# Shaping a nanobody against L-rhamnose 1-epimerase

How does a protein grip a surface that is both greasy and charged? The site on bacterial L-rhamnose 1-epimerase posed that problem, with aromatic and methionine side chains lying close to acidic helices. A binder had to cover the nonpolar surface without leaving polar groups buried and unpaired.

The target sequence: MERFAWKATVKEGKLEEYKYRHANIWPEMKQVLKEAGISNYTIWNVGNELFGYFECEKGVAYAEKYQAESPVVDKWNEYMKDVMVMEMDPKTGAQPKMQQVFFLP

The starting nanobody: QVQLQESGGGLVQSGGSLRLSCAASRNISIFRTMGWYRQAPGNQRELVASIKRDGSTNYVDSVKGRFTISRDIAENTVYLQMNSLNPEDTAVYYCKGLISRIHGSVPYWGKGTQVTVSS

Modelled complex:
């Protein structure tokens, strides 16, 4: 069981649309999450800042590969691009990795 | 992690040709889109060509008919064949890969390779 957290930003004025699209998540996206071994997935906001957390029953590497190779996730990314942006590290141009700083089993 | 490494840049005479390569450290089937961008001094980085997972391609107008993007999945490599080069093509060329995630698309960039076209 591995853990993953992410951070992103909702575009100005798009928070309610972001919430609506997740409340109406595609059945095929639910299936992708299941097949990727993703569970206990929560998304939180403060203002336009988004924070996500999920657990990976098959490990993070497996989950990442499954997502990356999925045509459904490709379509979901295209669908969501008008409401959110992924934050990038200005020094590296890559997505900053969130580090786990505490864990109580 | 995903790493991209460009090669094939250099100095070439106007009217000449170069072929750029972008080697990926992972199977390139993970990329929703791969592409080439370029940046000349004092300018913003601009798209040159891209190729989607289904093989469809896109080109900026200034390179259409002269440049060809292609890939070799078995070699985990994306290519940019550049023909009929002119001095305005002088730039650092960057490879970019875009990976789909459930929480958004993630870009990965190479470090760049210099292309210089002399008159």

Numbering runs sequentially along each chain, without an antibody scheme. All the structures and binding effects here came from computation, and none from experiment.

In the starting model, the nanobody's CDR3 made most of the contacts, while CDR1 and CDR2 met the target's helical surface around A68 and D74. Each step edited the current lead, initially this starting design, and was compared with it.

## CDR3 and the helical surface

Step 1, I30L+S100F, was predicted to bind far worse. The binder's I30, in CDR1, had rested on target A68, while S100, in CDR3, had fitted against V73 and D74 and hydrogen-bonded to D74 and N77. No reliable binding pose emerged. Phenylalanine is bulky and has no hydroxyl, a plausible mismatch, although the leucine could have contributed.

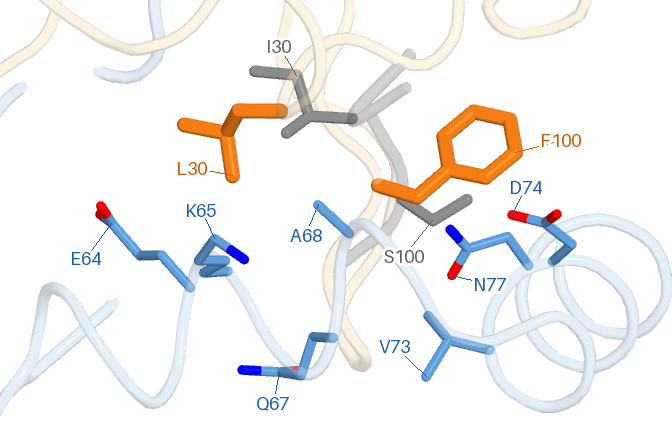
I30L+S100F near target A68, V73, D74 and N77, with old side chains gray, new ones orange and target residues blue. Only one of the repeated predictions is pictured each time, with dashes for its possible hydrogen bonds; the text counts only contacts that most of the models share.

Step 2, V106P+P107L, was computed to be strongly unfavorable. These CDR3 residues had lain against target Q95 and M88, respectively, and the variant could not be placed with confidence. Proline restricts the backbone, so shifting it by one position may have reshaped the loop.

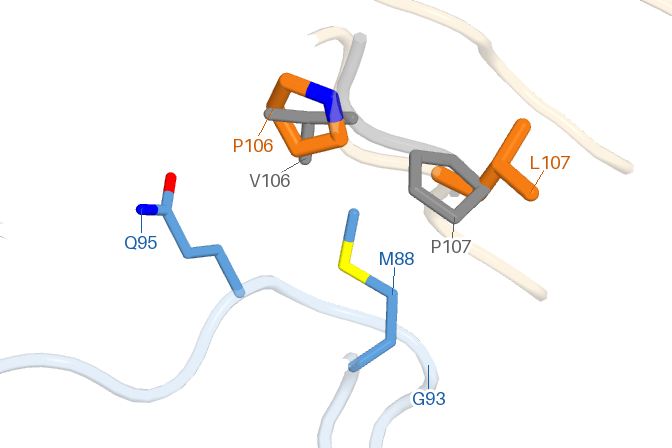
V106P+P107L beside target M88, G93 and Q95.

In step 3, S100L+H103Y was expected to reduce affinity sharply. The binder's H103, in CDR3, had touched target F4, W6 and M86 and hydrogen-bonded to Q95. Both side chains grew, and leucine could not supply serine's hydrogen bonds. Without a dependable pose, the two effects could not be separated.

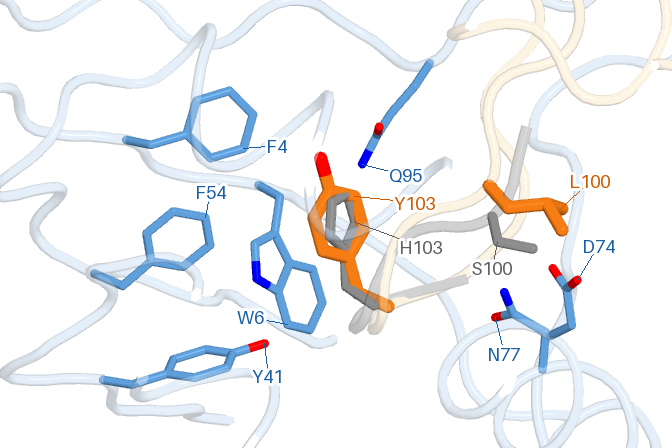
S100L+H103Y with target F4, W6, D74, N77 and Q95.

I102L+S105D, step 4, was predicted to bind much worse. The binder's I102 had filled a largely hydrophobic pocket of target M29, L33, Y41, F54, Q67 and V73, and S105, further along CDR3, had hydrogen-bonded to N77. The pose became uncertain. Leucine's different branching may have fitted poorly, or aspartate may have been costly to bury.

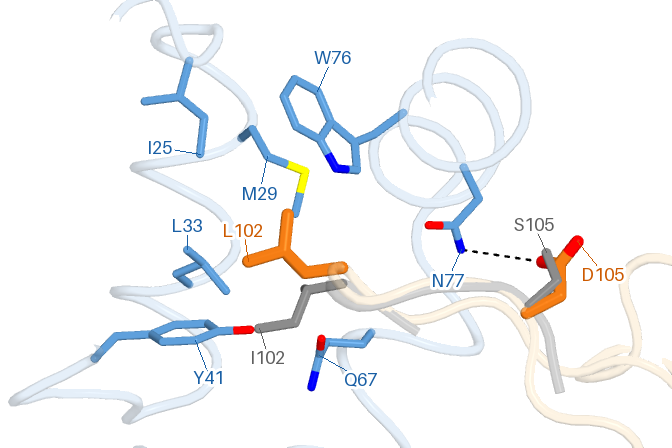
I102L+S105D among target M29, L33, Y41, Q67 and N77.

Step 5 tested S100N alone, which was computed to be unfavorable and left no convincing pose. Asparagine can form hydrogen bonds, but it is longer than serine. I inferred that polarity was not enough beside target D74 and N77, and that size and geometry mattered too.

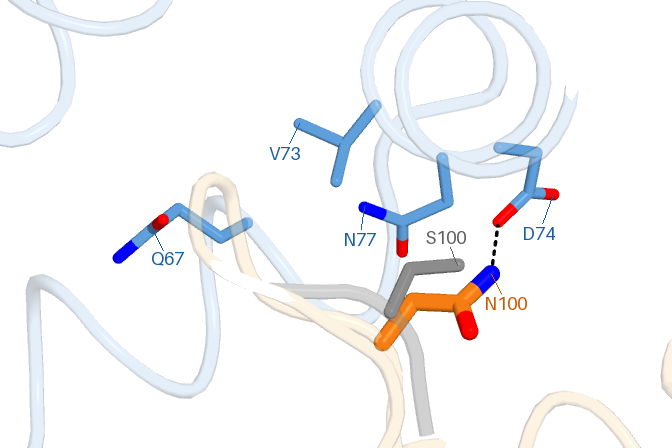
S100N beside target V73, D74 and N77.

For step 6, R53N+S105H, a large reduction in affinity was expected. The binder's R53, in CDR2, had formed a salt bridge with target D74 and a hydrogen bond to the backbone of A68. Asparagine lacks that charge and reach, while histidine put a ring in place of the small serine beside N77. No trustworthy pose showed which mattered more.

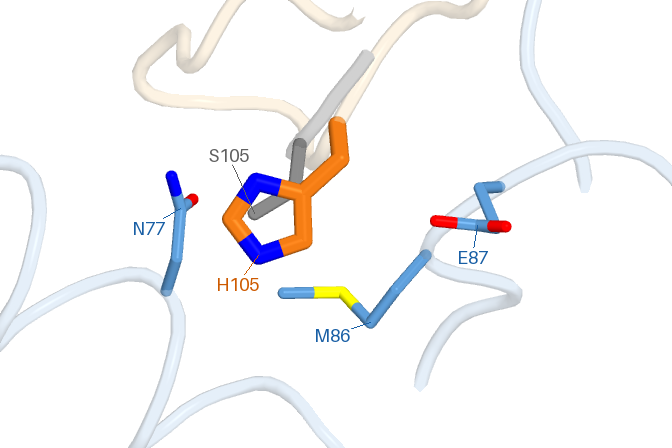
S105H near target N77, M86 and E87.

## The loop around target M88

Step 7, I28L+P107A, was predicted to bind better. Binder position 28, in CDR1, made no consistent contact before or after, and A107 only grazed target M88, G93 and A94, where proline had pressed against M88. Elsewhere, binder S29 gained contact with E69, while binder R32 lost its salt bridge to E78. These contacts did not clearly explain the gain, though removing proline may have let CDR3 relax. Both edits entered the current lead.

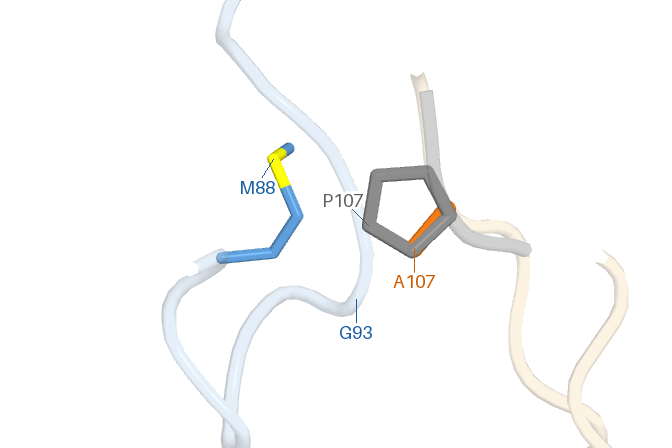
P107A beside target M88 and G93.

## The acidic helices and the neighboring pocket

In step 8, R32H+R101E was computed to be highly unfavorable, with no well-defined pose. The binder's R32, in CDR1, had lain against target D74, and R101, in CDR3, against E64, with its backbone hydrogen-bonded to N77. Removing both positive charges and placing a negative one near E64 probably worked against this acidic surface.

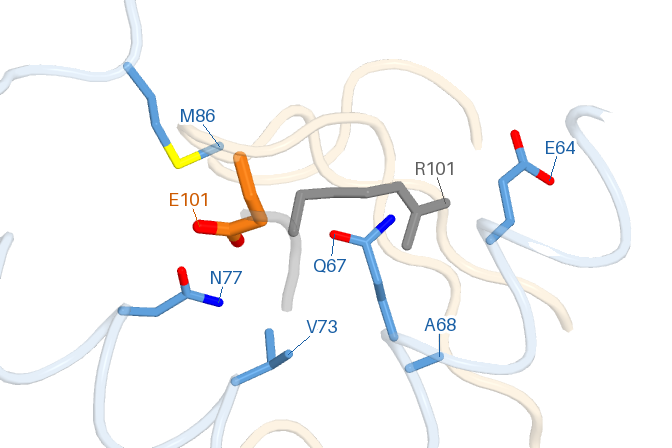
R101E near target E64, Q67 and N77.

R32N+S100P followed in step 9 and was expected to reduce affinity. The shorter N32 hardly reached target D74. The binder's P100 touched A68 instead of V73 and D74, and serine's hydrogen bonds to D74 and N77 were gone. Both edits thus withdrew partners from the same aspartate, a likely cost.

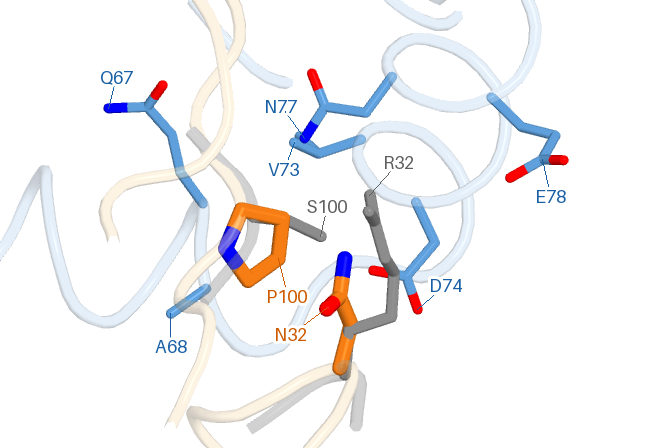
R32N+S100P with target A68, V73, D74 and N77.

The variant in step 10, R53I+I102Y, was predicted to bind far worse and yielded no credible pose. In CDR2, isoleucine could not pair with target D74 as arginine had. In CDR3, tyrosine brought a large ring and a hydroxyl to the pocket that I102 had filled. Either change might have sufficed.

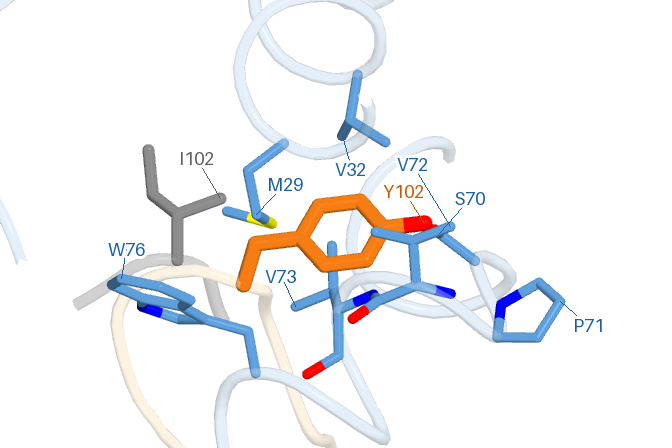
I102Y laid onto the earlier design's pose, near target M29, V73 and W76.

Step 11, S100A+H103N, was computed to be unfavorable. The binder's A100 touched target N77 but made neither of serine's hydrogen bonds, and N103 kept contact with W6 while losing F4. Binder I102 also lost contact with F54 and Q67, and I30 with A68. Trimming the two side chains seemed to loosen the surrounding fit.

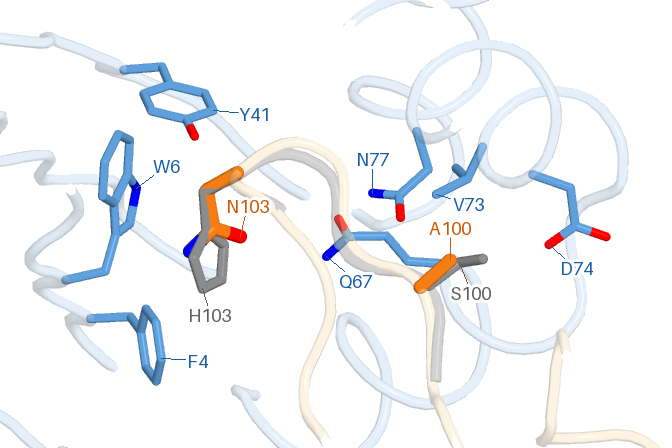
S100A+H103N with target F4, W6, D74 and N77.

G104D+Y108D, in step 12, was expected to reduce affinity greatly. Both CDR3 positions had made only glancing contact, G104 with target N77 and M86, and Y108 with G93. The variant had no reliable pose. The added negative charge may have been repelled, or the loop may have needed glycine's flexibility.

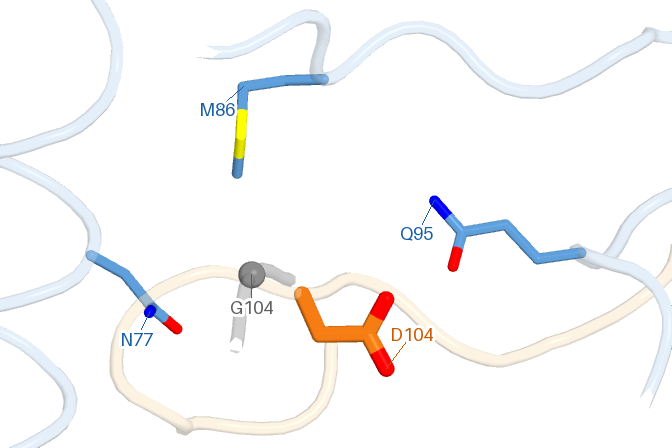
G104D laid onto the earlier design's pose, beside target N77, M86 and Q95.

With S100T+R101K, step 13 was predicted to bind worse. The binder's T100 touched target V73 and N77, but its hydroxyl did not reproduce serine's hydrogen bonds. K101 formed a salt bridge with E64, yet the backbone bond to N77 disappeared, as did the contacts of binder S29 with E69, I99 with A68 and I102 with F54. Even conservative replacements appeared to unsettle the loop.

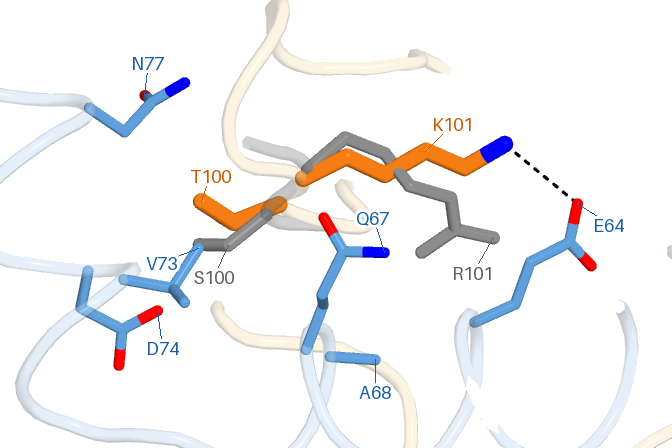
S100T+R101K near target E64, V73, D74 and N77.

Step 14, R53V alone, was computed to be strongly unfavorable, and no pose could be trusted. A short hydrocarbon cannot bridge to target D74 or hydrogen-bond to the A68 backbone. This isolated the CDR2 arginine, and suggested that its loss could account for much of the damage in steps 6 and 10.

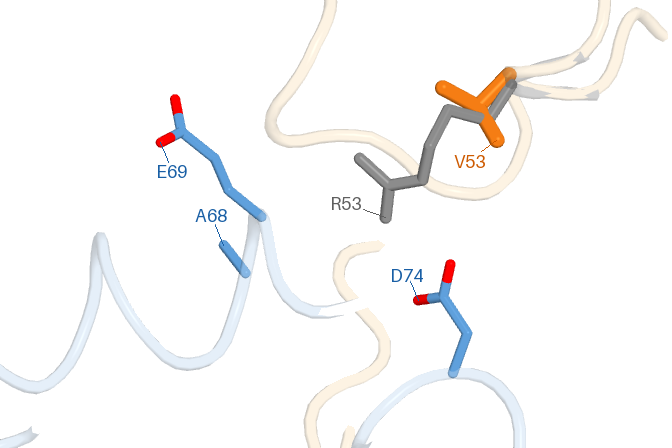
R53V laid onto the earlier design's pose, near target A68, E69 and D74.

## The methionines and the aromatic strand

Step 15, S105I, was expected to enhance affinity. Where serine had hydrogen-bonded to target N77, isoleucine nestled against N77 and M86, and its backbone paired with the backbones of M86 and M88. Binder R32 regained its salt bridge to E78 and A107 met E87, although S100 lost its bond to N77. Isoleucine favors an extended backbone, which may have helped CDR3 lie along this target loop. The edit joined the current lead.

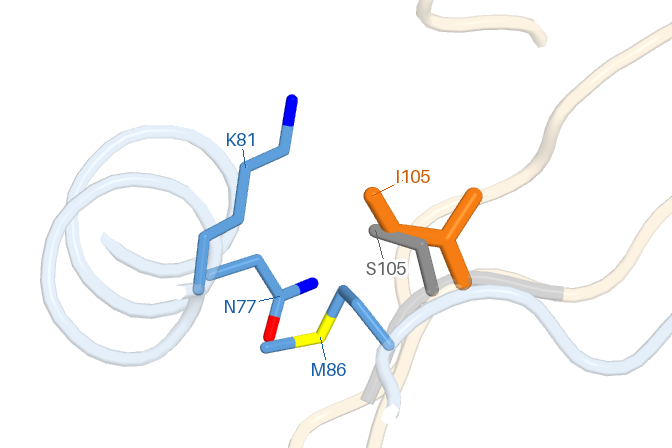
S105I beside target N77, K81 and M86.

In step 16, S56D+H103Y was predicted to bind better. Binder position 56, in CDR2, had no lasting contact in either form. Y103 kept histidine's contacts with target F4, W6 and M88 and added P96. The larger ring was the likelier contributor, though it was never tested alone. Its appearance in step 3 had come with S100L and an earlier lead. Both edits were carried forward.

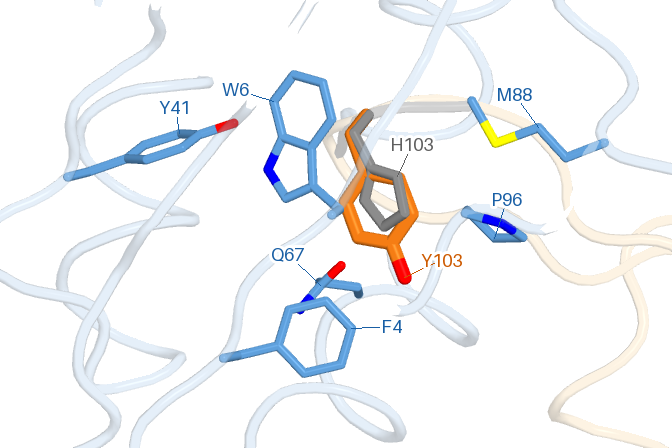
H103Y among target F4, W6, M88 and P96.

## CDR1 and the middle of CDR3

Step 17, S29E+I99L, was computed to be very unfavorable. In CDR1, S29 had touched and hydrogen-bonded to target E69, whereas glutamate made no stable contact, perhaps because like charges repel. In CDR3, L99 only brushed A68, against which isoleucine had sat. Binder R32 also lost its hold on D74, and new contacts from CDR3 to M86 and Q95 and from framework W109 to G93 did not compensate.

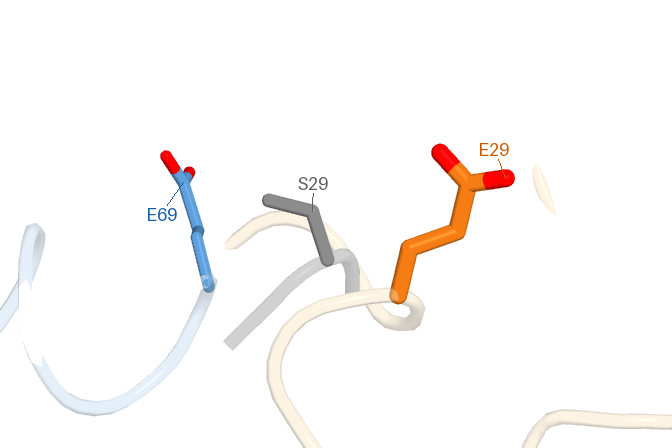
S29E beside target E69.

For S29H+G104S, step 18, the expectation was reduced affinity. The binder's H29 preserved the contact and hydrogen bond with target E69. S104 touched M88 but lacked glycine's backbone bond to N77, and while binder S100 regained its bond to N77, R32 lost packing against D74. The retained E69 contacts pointed tentatively to the glycine replacement as the cause.

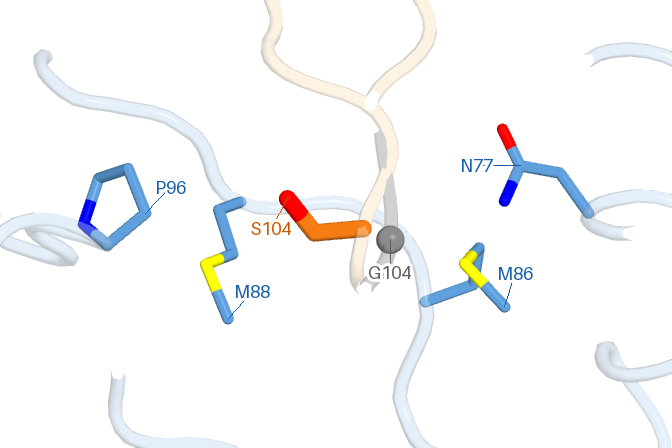
G104S near target N77, M86, M88 and P96.

Step 19, Y103I, was predicted to bind far worse. Isoleucine touched target W6 and M86 but gave up F4, M88 and P96. Salt bridges from binder R32 to D74 and from binder K96 to E87 also vanished. Hydrophobicity alone seemed insufficient here, and a broad, flat ring probably spanned the patch better.

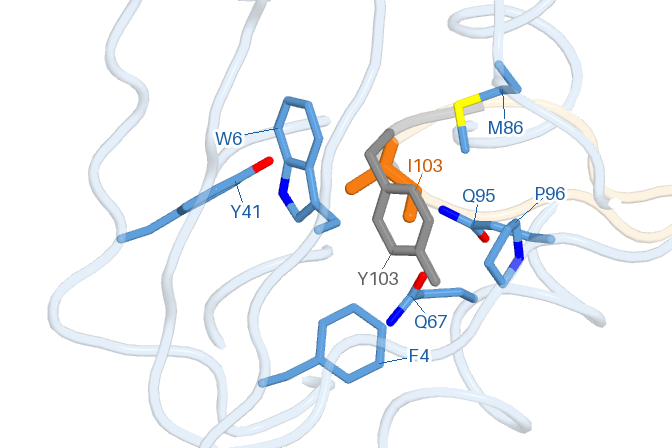
Y103I among target F4, W6, M86 and P96.

## What the target asks of a binder

The best design came from step 16 and carried I28L+S56D+H103Y+S105I+P107A. It was predicted to bind far better than the start, with a confidently modelled interface.

Its sequence: QVQLQESGGGLVQSGGSLRLSCAASRNLSIFRTMGWYRQAPGNQRELVASIKRDGDTNYVDSVKGRFTISRDIAENTVYLQMNSLNPEDTAVYYCKGLISRIYGIVAYWGKGTQVTVSS

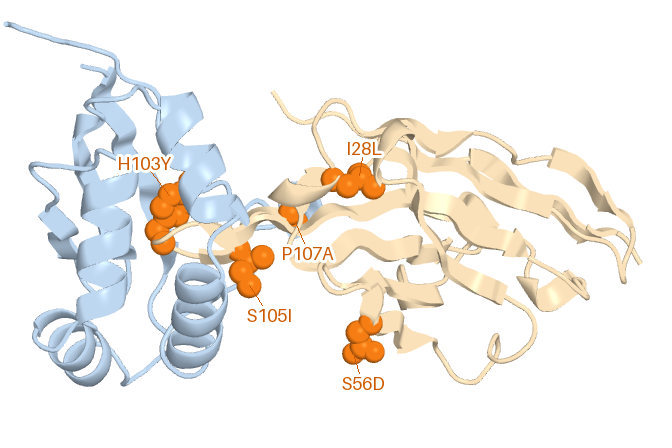
The final complex, with the target pale blue, the binder pale orange and side chains that differ from the start as orange spheres.

The predictions favored a CDR3 with closely fitted nonpolar anchors: I102 in the pocket around target M29, L33, Y41 and F54, an aromatic Y103 across F4, W6, M88 and P96, and I105 against M86. Binder I105 and A107 also paired their backbones with the target's M86 to M88 stretch. Between these anchors, small residues were preferred, serine at 100 to hydrogen-bond with D74 and, less certainly, glycine at 104.

Along the helices, the predictions favored long, positive side chains, with binder R53 at target D74, R32 at D74 and E78, and R101 at E64. A neutral hydrogen-bonding residue at binder position 29 suited E69, and I30 and I99 covered A68.

The changes to avoid were removing R53, replacing S100, shrinking the ring at 103 to a short side chain, and bringing carboxylates up against the acidic helices. Single edits supported the lessons at 53, 100, 103 and 105, while the others rested on paired edits and modelled contacts.